The target is a MADF domain-containing protein.

Target sequence: MDVEAFLEEVRLYPFLYDKTLPNYKDKEEKMNRWDLIGVLFGLTGMQAMLKFKNVRDRWMKIVSGVESSTRSGAPGNAGKIKWPLFAIIDNILRRTPHYAEK

Starting nanobody, numbered sequentially along the chain: QVQLQESGGGLVQAGGSLRVSCAASGRGSSNYNIAWFRQAPGKEREFLAAMLLSGRASYGDSVRGRFTISRDYAKNSVDLQLDGLRPEDTAVYYCAAVDPFSGGSASDLLKYWGQGTQVTVSS

Modelled complex:
Amino acid sequence: MDVEAFLEEVRLYPFLYDKTLPNYKDKEEKMNRWDLIGVLFGLTGMQAMLKFKNVRDRWMKIVSGVESSTRSGAPGNAGKIKWPLFAIIDNILRRTPHYAEK
Amino acid sequence: QVQLQESGGGLVQAGGSLRVSCAASGRGSSNYNIAWFRQAPGKEREFLAAMLLSGRASYGDSVRGRFTISRDYAKNSVDLQLDGLRPEDTAVYYCAAVDPFSGGSASDLLKYWGQGTQVTVSS
């Protein structure tokens, strides 16, 4: 599966991960959107949601410093991170105005 | 509203190739993600590939490396090139438009289907 294409598709629906948006608490609308994304990648909505969660969780560990024991993708210096998805997921979660609050 | 028509199916020998096309028409027809599926007798409909509005492609595991999805802007179609065909690829091939604005269940998301095109691969 092209995980970069998957993440770009999730980016189209920021209410799936941005707590400040009105639809963030709408469980039915979020699951419907995960179903939509899943269809495009041959996944169920649950599988799509779990895929994103796994990428986000690793990103959170890297930016918090918890994953300092891994050489490829370890934080500390942005130029030393070797996880190929880091730039994409970091752009999605850190650079958006709603996520930049911390 | 959006209408989809598959074409390009037929009878082909094992190892051969076919190109199936999904022509889209109607209001806003260029604004949908298009996905290809197939359904063999007695089996569930199987995801093959999707052409995303971004221009990127997604492939099912069973067809990765053998099938290629592409957009033909002149025809307003999404085509699936079927290479290295085997008898087990025999099925009705369907395209579907995935409505990004549907608020409903998965069945509502795949509301617009073509009628299908038969691909038959002889040994």

Every structure and binding outcome here comes from prediction, and nothing has been measured.

The first candidate, N33->K/S58->F, is far less likely to bind than the starting nanobody, by the model. Originally, N33 in CDR1 rests against target L40, while S58 in CDR2 hydrogen-bonds to the L40 backbone and touches target F41. With both replaced, the binder cannot be placed reliably. Either larger side chain might crowd this patch, but their effects can't be separated. The starting design remains the current lead.

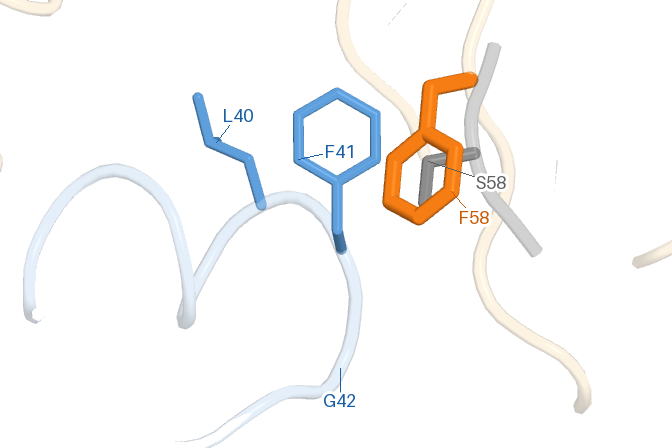
Binder S58->F beside target L40, F41 and G42, with the old side chain gray, the new one orange and target residues blue. Dashes in these pictures mark polar contacts in a single prediction; the discussion ignores those that don't recur across predictions.

P100->I, in CDR3, leaves the predicted chance of binding about the same. The proline only grazes target Y13, R33 and L36, and isoleucine finds no consistent partner. Binder A106 gains contact with target D35 while binder S102 loses its backbone hydrogen bond to target R33, possibly an even trade. The change is dropped.

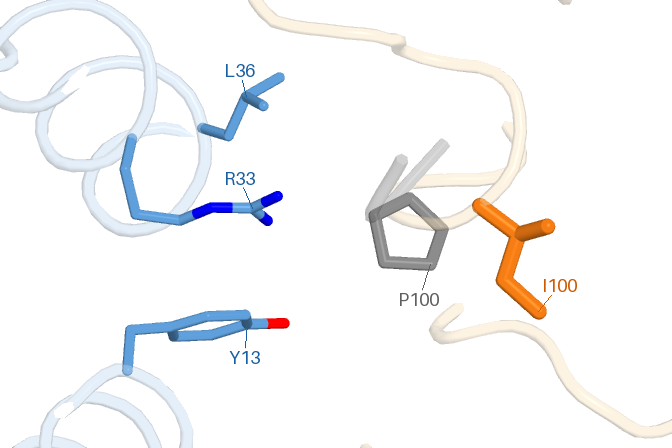
Binder P100->I with target Y13, R33 and L36.

G103->V/L109->V, both in CDR3, makes binding more likely, by the model. G103 has a backbone hydrogen bond to target N32, whereas V103 just brushes target R33. Position 109 lies against target L36 as either leucine or valine. These contacts don't explain the gain, and neither change can claim it alone. The pair is carried forward as the current lead.

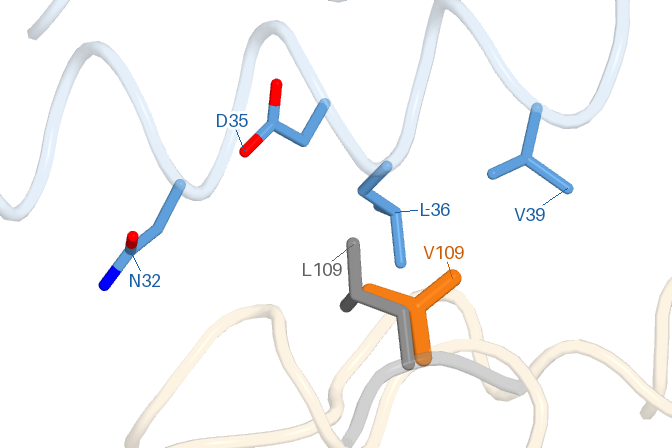
Binder L109->V with target N32, D35, L36 and V39.

With L53->M in CDR2, the model finds binding about as likely as before. Neither side chain keeps a contact with the target, which may be why the swap matters little, although neighboring binder L52 loses touch with target E9. The current lead keeps its leucine.

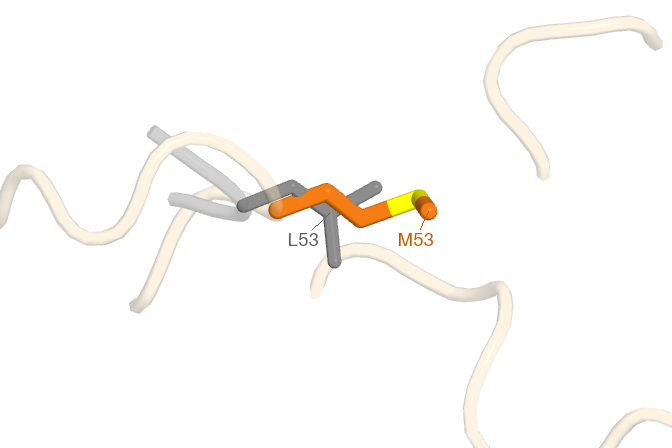
Binder L53->M, with no target residue near enough to draw.

The CDR3 change V98->I makes no real difference to the modelled likelihood of binding. Valine sits against target L36 and L40, and the longer isoleucine against V39 and L40, so one hydrophobic partner replaces another. Binder L52 again loses target E9, and the change isn't kept.

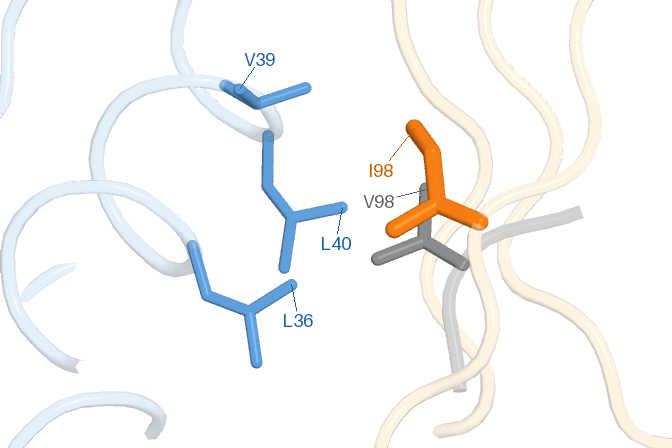
Binder V98->I with target L36, V39 and L40.

N33->D gives a candidate that the model considers far less likely to bind. Both asparagine and aspartate touch target L40, so that contact alone doesn't explain the drop. The shapes are similar, which points to charge: a carboxylate is probably costly beside a leucine and near the acidic target E9. The current lead stands.

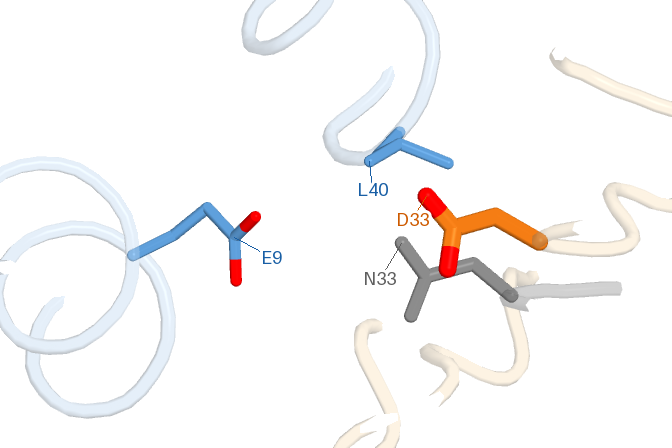
Binder N33->D with target E9 and L40.

L52->V, in CDR2, makes predicted binding much less likely. Leucine spans target E9, L40 and F41, and with valine no dependable arrangement of the complex emerges. Valine is hydrophobic too, but it is shorter and branches next to the backbone, so it probably cannot fill the same space. L52 stays.

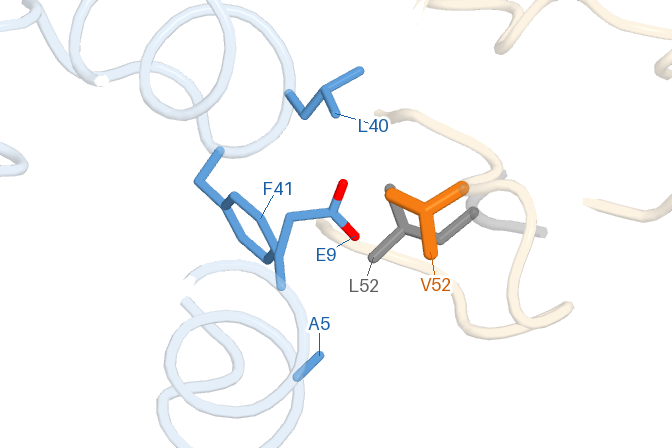
Binder L52->V with target A5, E9, L40 and F41.

The N33->L candidate is more likely to bind, by the model. Leucine keeps the contact with target L40, presenting a nonpolar surface where there was an amide. CDR2 also engages further: the backbones of binder L53 and S54 hydrogen-bond to target E9, and L53 meets target L12. A better hydrophobic match may help that loop settle, which fits the poor showing of aspartate here. N33->L joins G103->V/L109->V in the current lead.

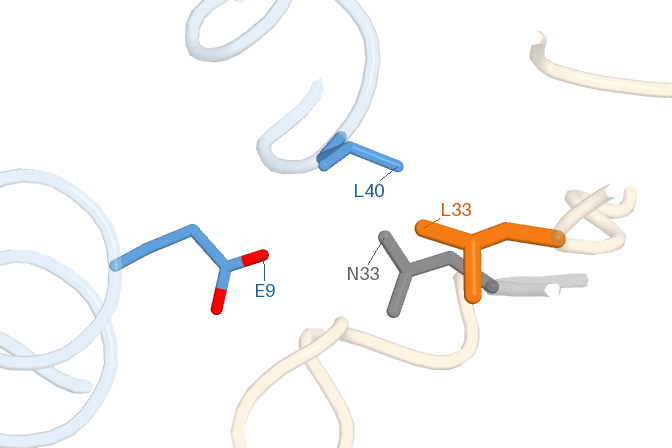
Binder N33->L with target E9 and L40.

V98->I/S105->G comes out about as likely to bind as the current lead in the prediction. Either residue at binder position 98 now contacts target V39 and L40, and either residue at 105 merely skims target N32 and D35. The interface looks much the same, and neither change is adopted.

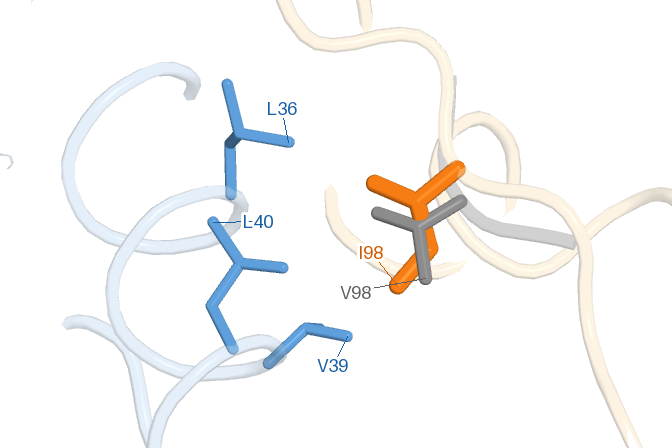
Binder V98->I with target L36, V39 and L40.

For A50->E/D99->L, the computed chance of binding falls steeply. In the current lead, A50 of CDR2 tucks against target L40, while D99 of CDR3 hardly reaches target L36. The candidate has no trustworthy binding geometry. Forcing a long, charged glutamate against L40 is a plausible cause, but D99->L could contribute, perhaps by altering its loop. Both are discarded.

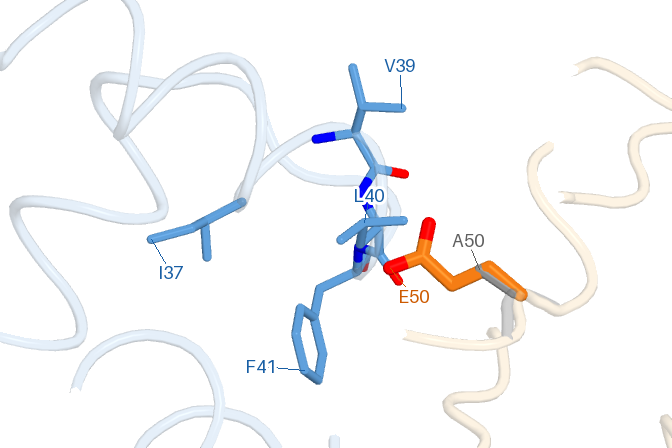
Binder A50->E, overlaid on the earlier design's pose, with target I37, V39, L40 and F41.

L52->I/S58->M is also far less likely to bind, according to the model. Binder L52 and S58 both engage target L40 and F41, and the new complex is too uncertain to read contacts from. Isoleucine branches near the backbone, as valine does, while methionine lacks the serine hydroxyl for hydrogen bonding. Either could spoil the fit, and the current lead is unchanged.

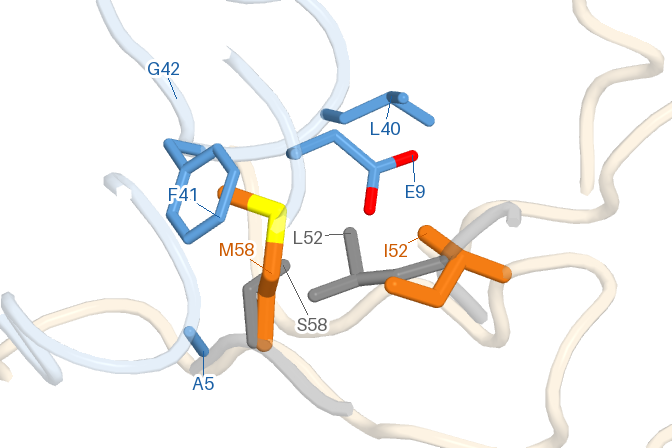
Binder L52->I/S58->M, overlaid on the earlier design's pose, with target A5, E9, L40, F41 and G42.

S105->H leaves binding neither more nor less likely, by the model. Serine has glancing contact with target N32 and D35, and histidine adds an equally faint one with E28. Elsewhere, framework R64 of the binder loses contact with target M1. Position 105 seems too peripheral for its side chain to matter much, and serine is retained.

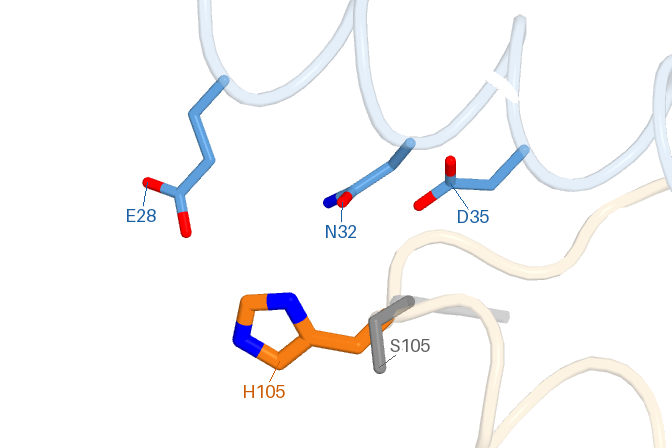
Binder S105->H with target E28, N32 and D35.

The CDR2 pair R56->K/S58->Y is much less likely to bind in the prediction. R56 forms salt bridges with target D2 and E4 and lies against A5, while S58 bonds to the backbone of target L40. After the changes, the model settles on no clear pose. Lysine keeps the charge but may not bridge both acids, and tyrosine may be too bulky beside target F41. Neither is carried forward.

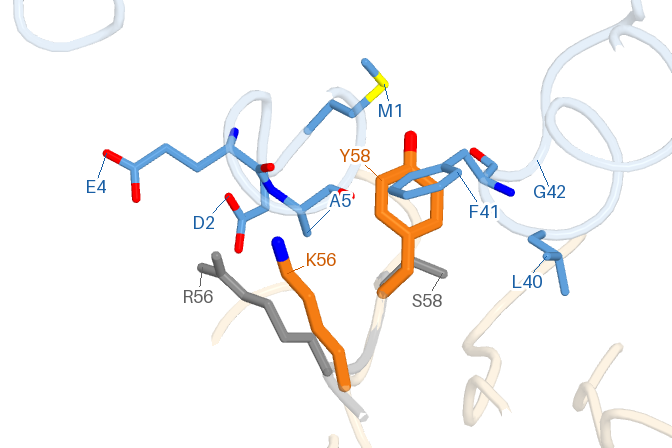
Binder R56->K/S58->Y, overlaid on the earlier design's pose, with target M1, D2, E4, A5, L40, F41 and G42.

With L53->M/V109->L, the model rates binding as more likely. M53 keeps the backbone hydrogen bond to target E9 but gives up leucine's contact with target L12. The restored L109 reaches target D35 as well as the L36 and V39 that valine covers. CDR3 also adjusts: the backbone hydrogen bond of P100 moves from target Y13 to R33, while S102 and V103 lose those they have at this stage with target R33 and N32.

Broader coverage of the target helix by L109 may help in this setting, although valine was part of an earlier gain. L53->M was neutral alone, but that was before N33->L, so the credit stays with the pair. The current lead is now N33->L/L53->M/G103->V.

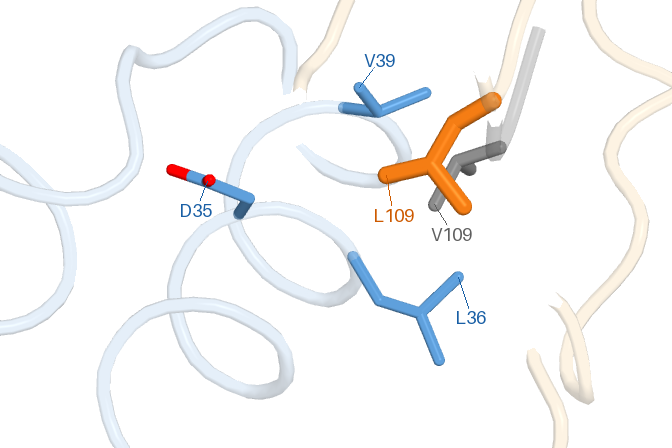
Binder V109->L with target D35, L36 and V39.

S58->Q/G104->L is far less likely to bind, by the model. Glutamine still touches target F41 but loses serine's hydrogen bond to the L40 backbone. In CDR3, G104 grazes target N32 and D35, and leucine only N32. Binder R56 loses its salt bridge to target E4 and binder S54 a hydrogen bond to target E9, although binder M53 and P100 gain contacts. The longer residue at 58 may displace CDR2, but G104->L cannot be ruled out. Both are dropped.

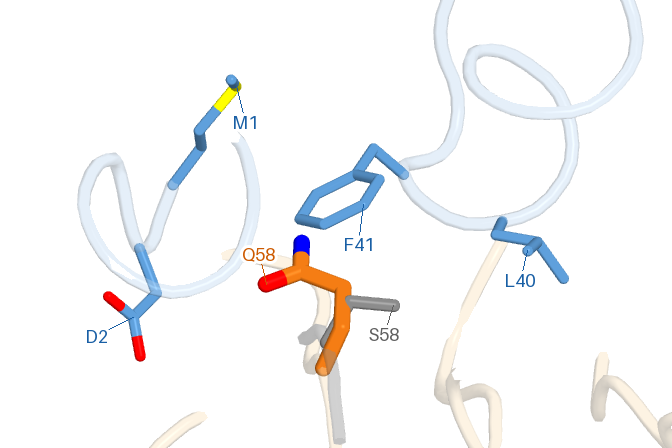
Binder S58->Q with target M1, D2, L40 and F41.

L110->I, in CDR3, keeps the predicted likelihood of binding level. Both isomers rest on target V39, suggesting that this contact tolerates a different hydrophobic shape. The current lead keeps L110.

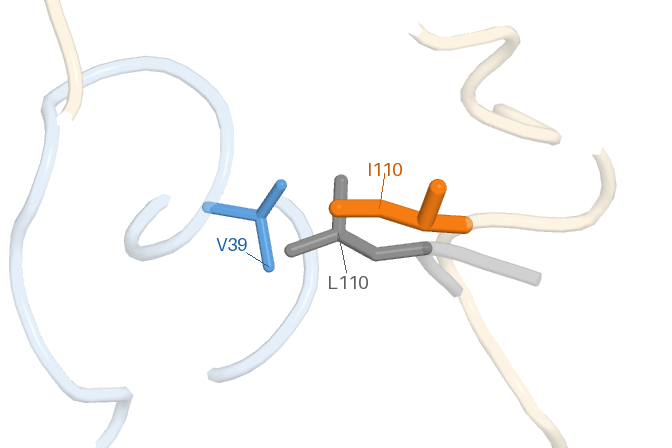
Binder L110->I with target V39.

V98->I/L110->I is about as likely to bind as the current lead, by the model. Both positions keep target V39, but I98 loses target L40 and binder L109 loses target L36. New contacts from binder S54, P100 and V103, to target E9, L36 and N32 respectively, may compensate. The pair isn't adopted.

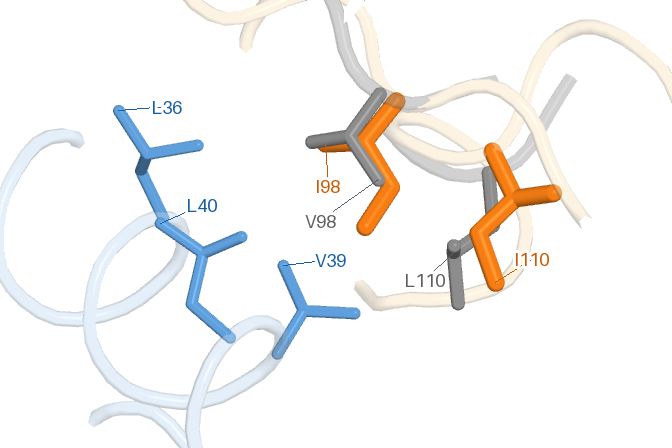
Binder V98->I/L110->I with target L36, V39 and L40.

L52->F/V98->S makes modelled binding far less likely. L52 and V98 between them cover target E9, V39, L40 and F41, and their replacements leave the binder without a reliable placement. Phenylalanine may overfill the space that leucine fits, while serine removes nonpolar surface, and either could be responsible. The current lead holds.

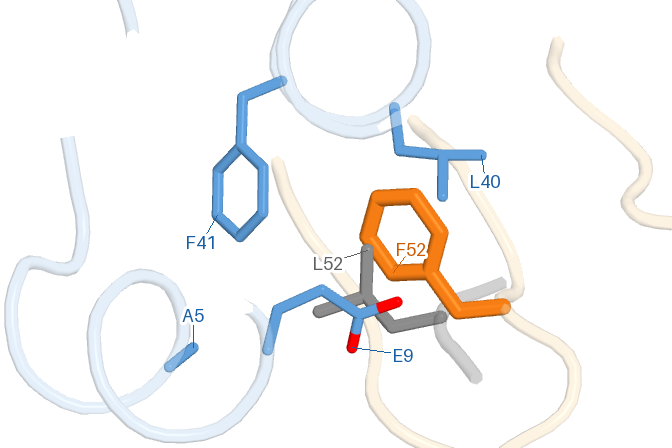
Binder L52->F, overlaid on the earlier design's pose, with target A5, E9, L40 and F41.

The best design overall is N33->L/L53->M/G103->V. By the model, it is far more likely to bind than the starting nanobody, and its interface is confidently predicted.

Final sequence: QVQLQESGGGLVQAGGSLRVSCAASGRGSSNYLIAWFRQAPGKEREFLAAMLMSGRASYGDSVRGRFTISRDYAKNSVDLQLDGLRPEDTAVYYCAAVDPFSVGSASDLLKYWGQGTQVTVSS

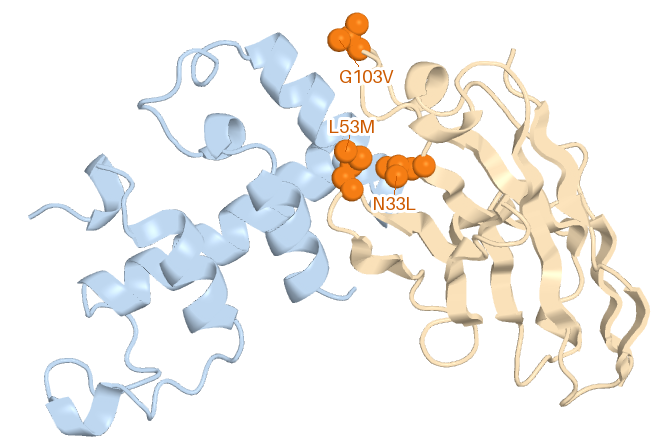
The final complex, with the target pale blue, the binder pale orange and the side chains changed by N33->L/L53->M/G103->V as orange spheres.

The predictions favor a binder that surrounds target L36, V39, L40 and F41 with well-fitting nonpolar side chains. Target L40 is the center, met by binder L33, F47, A50, L52 and V98. Leucine is the best residue tried at 33 and 52, whereas 98 and 110 also accept isoleucine, and aliphatic residues at 109 and 110 continue the cover along the helix.

Around that patch, the favored design keeps small, polar S58 bonded to the backbone of target L40, R56 paired with target D2 and E4, and the backbone of binder positions 53 and 54 bonded to target E9. The clearest things to avoid are aspartate at 33 and valine at 52. Larger residues at 58, glutamate at 50 and other shapes at 52 also look unfavorable, though that evidence comes only from paired changes.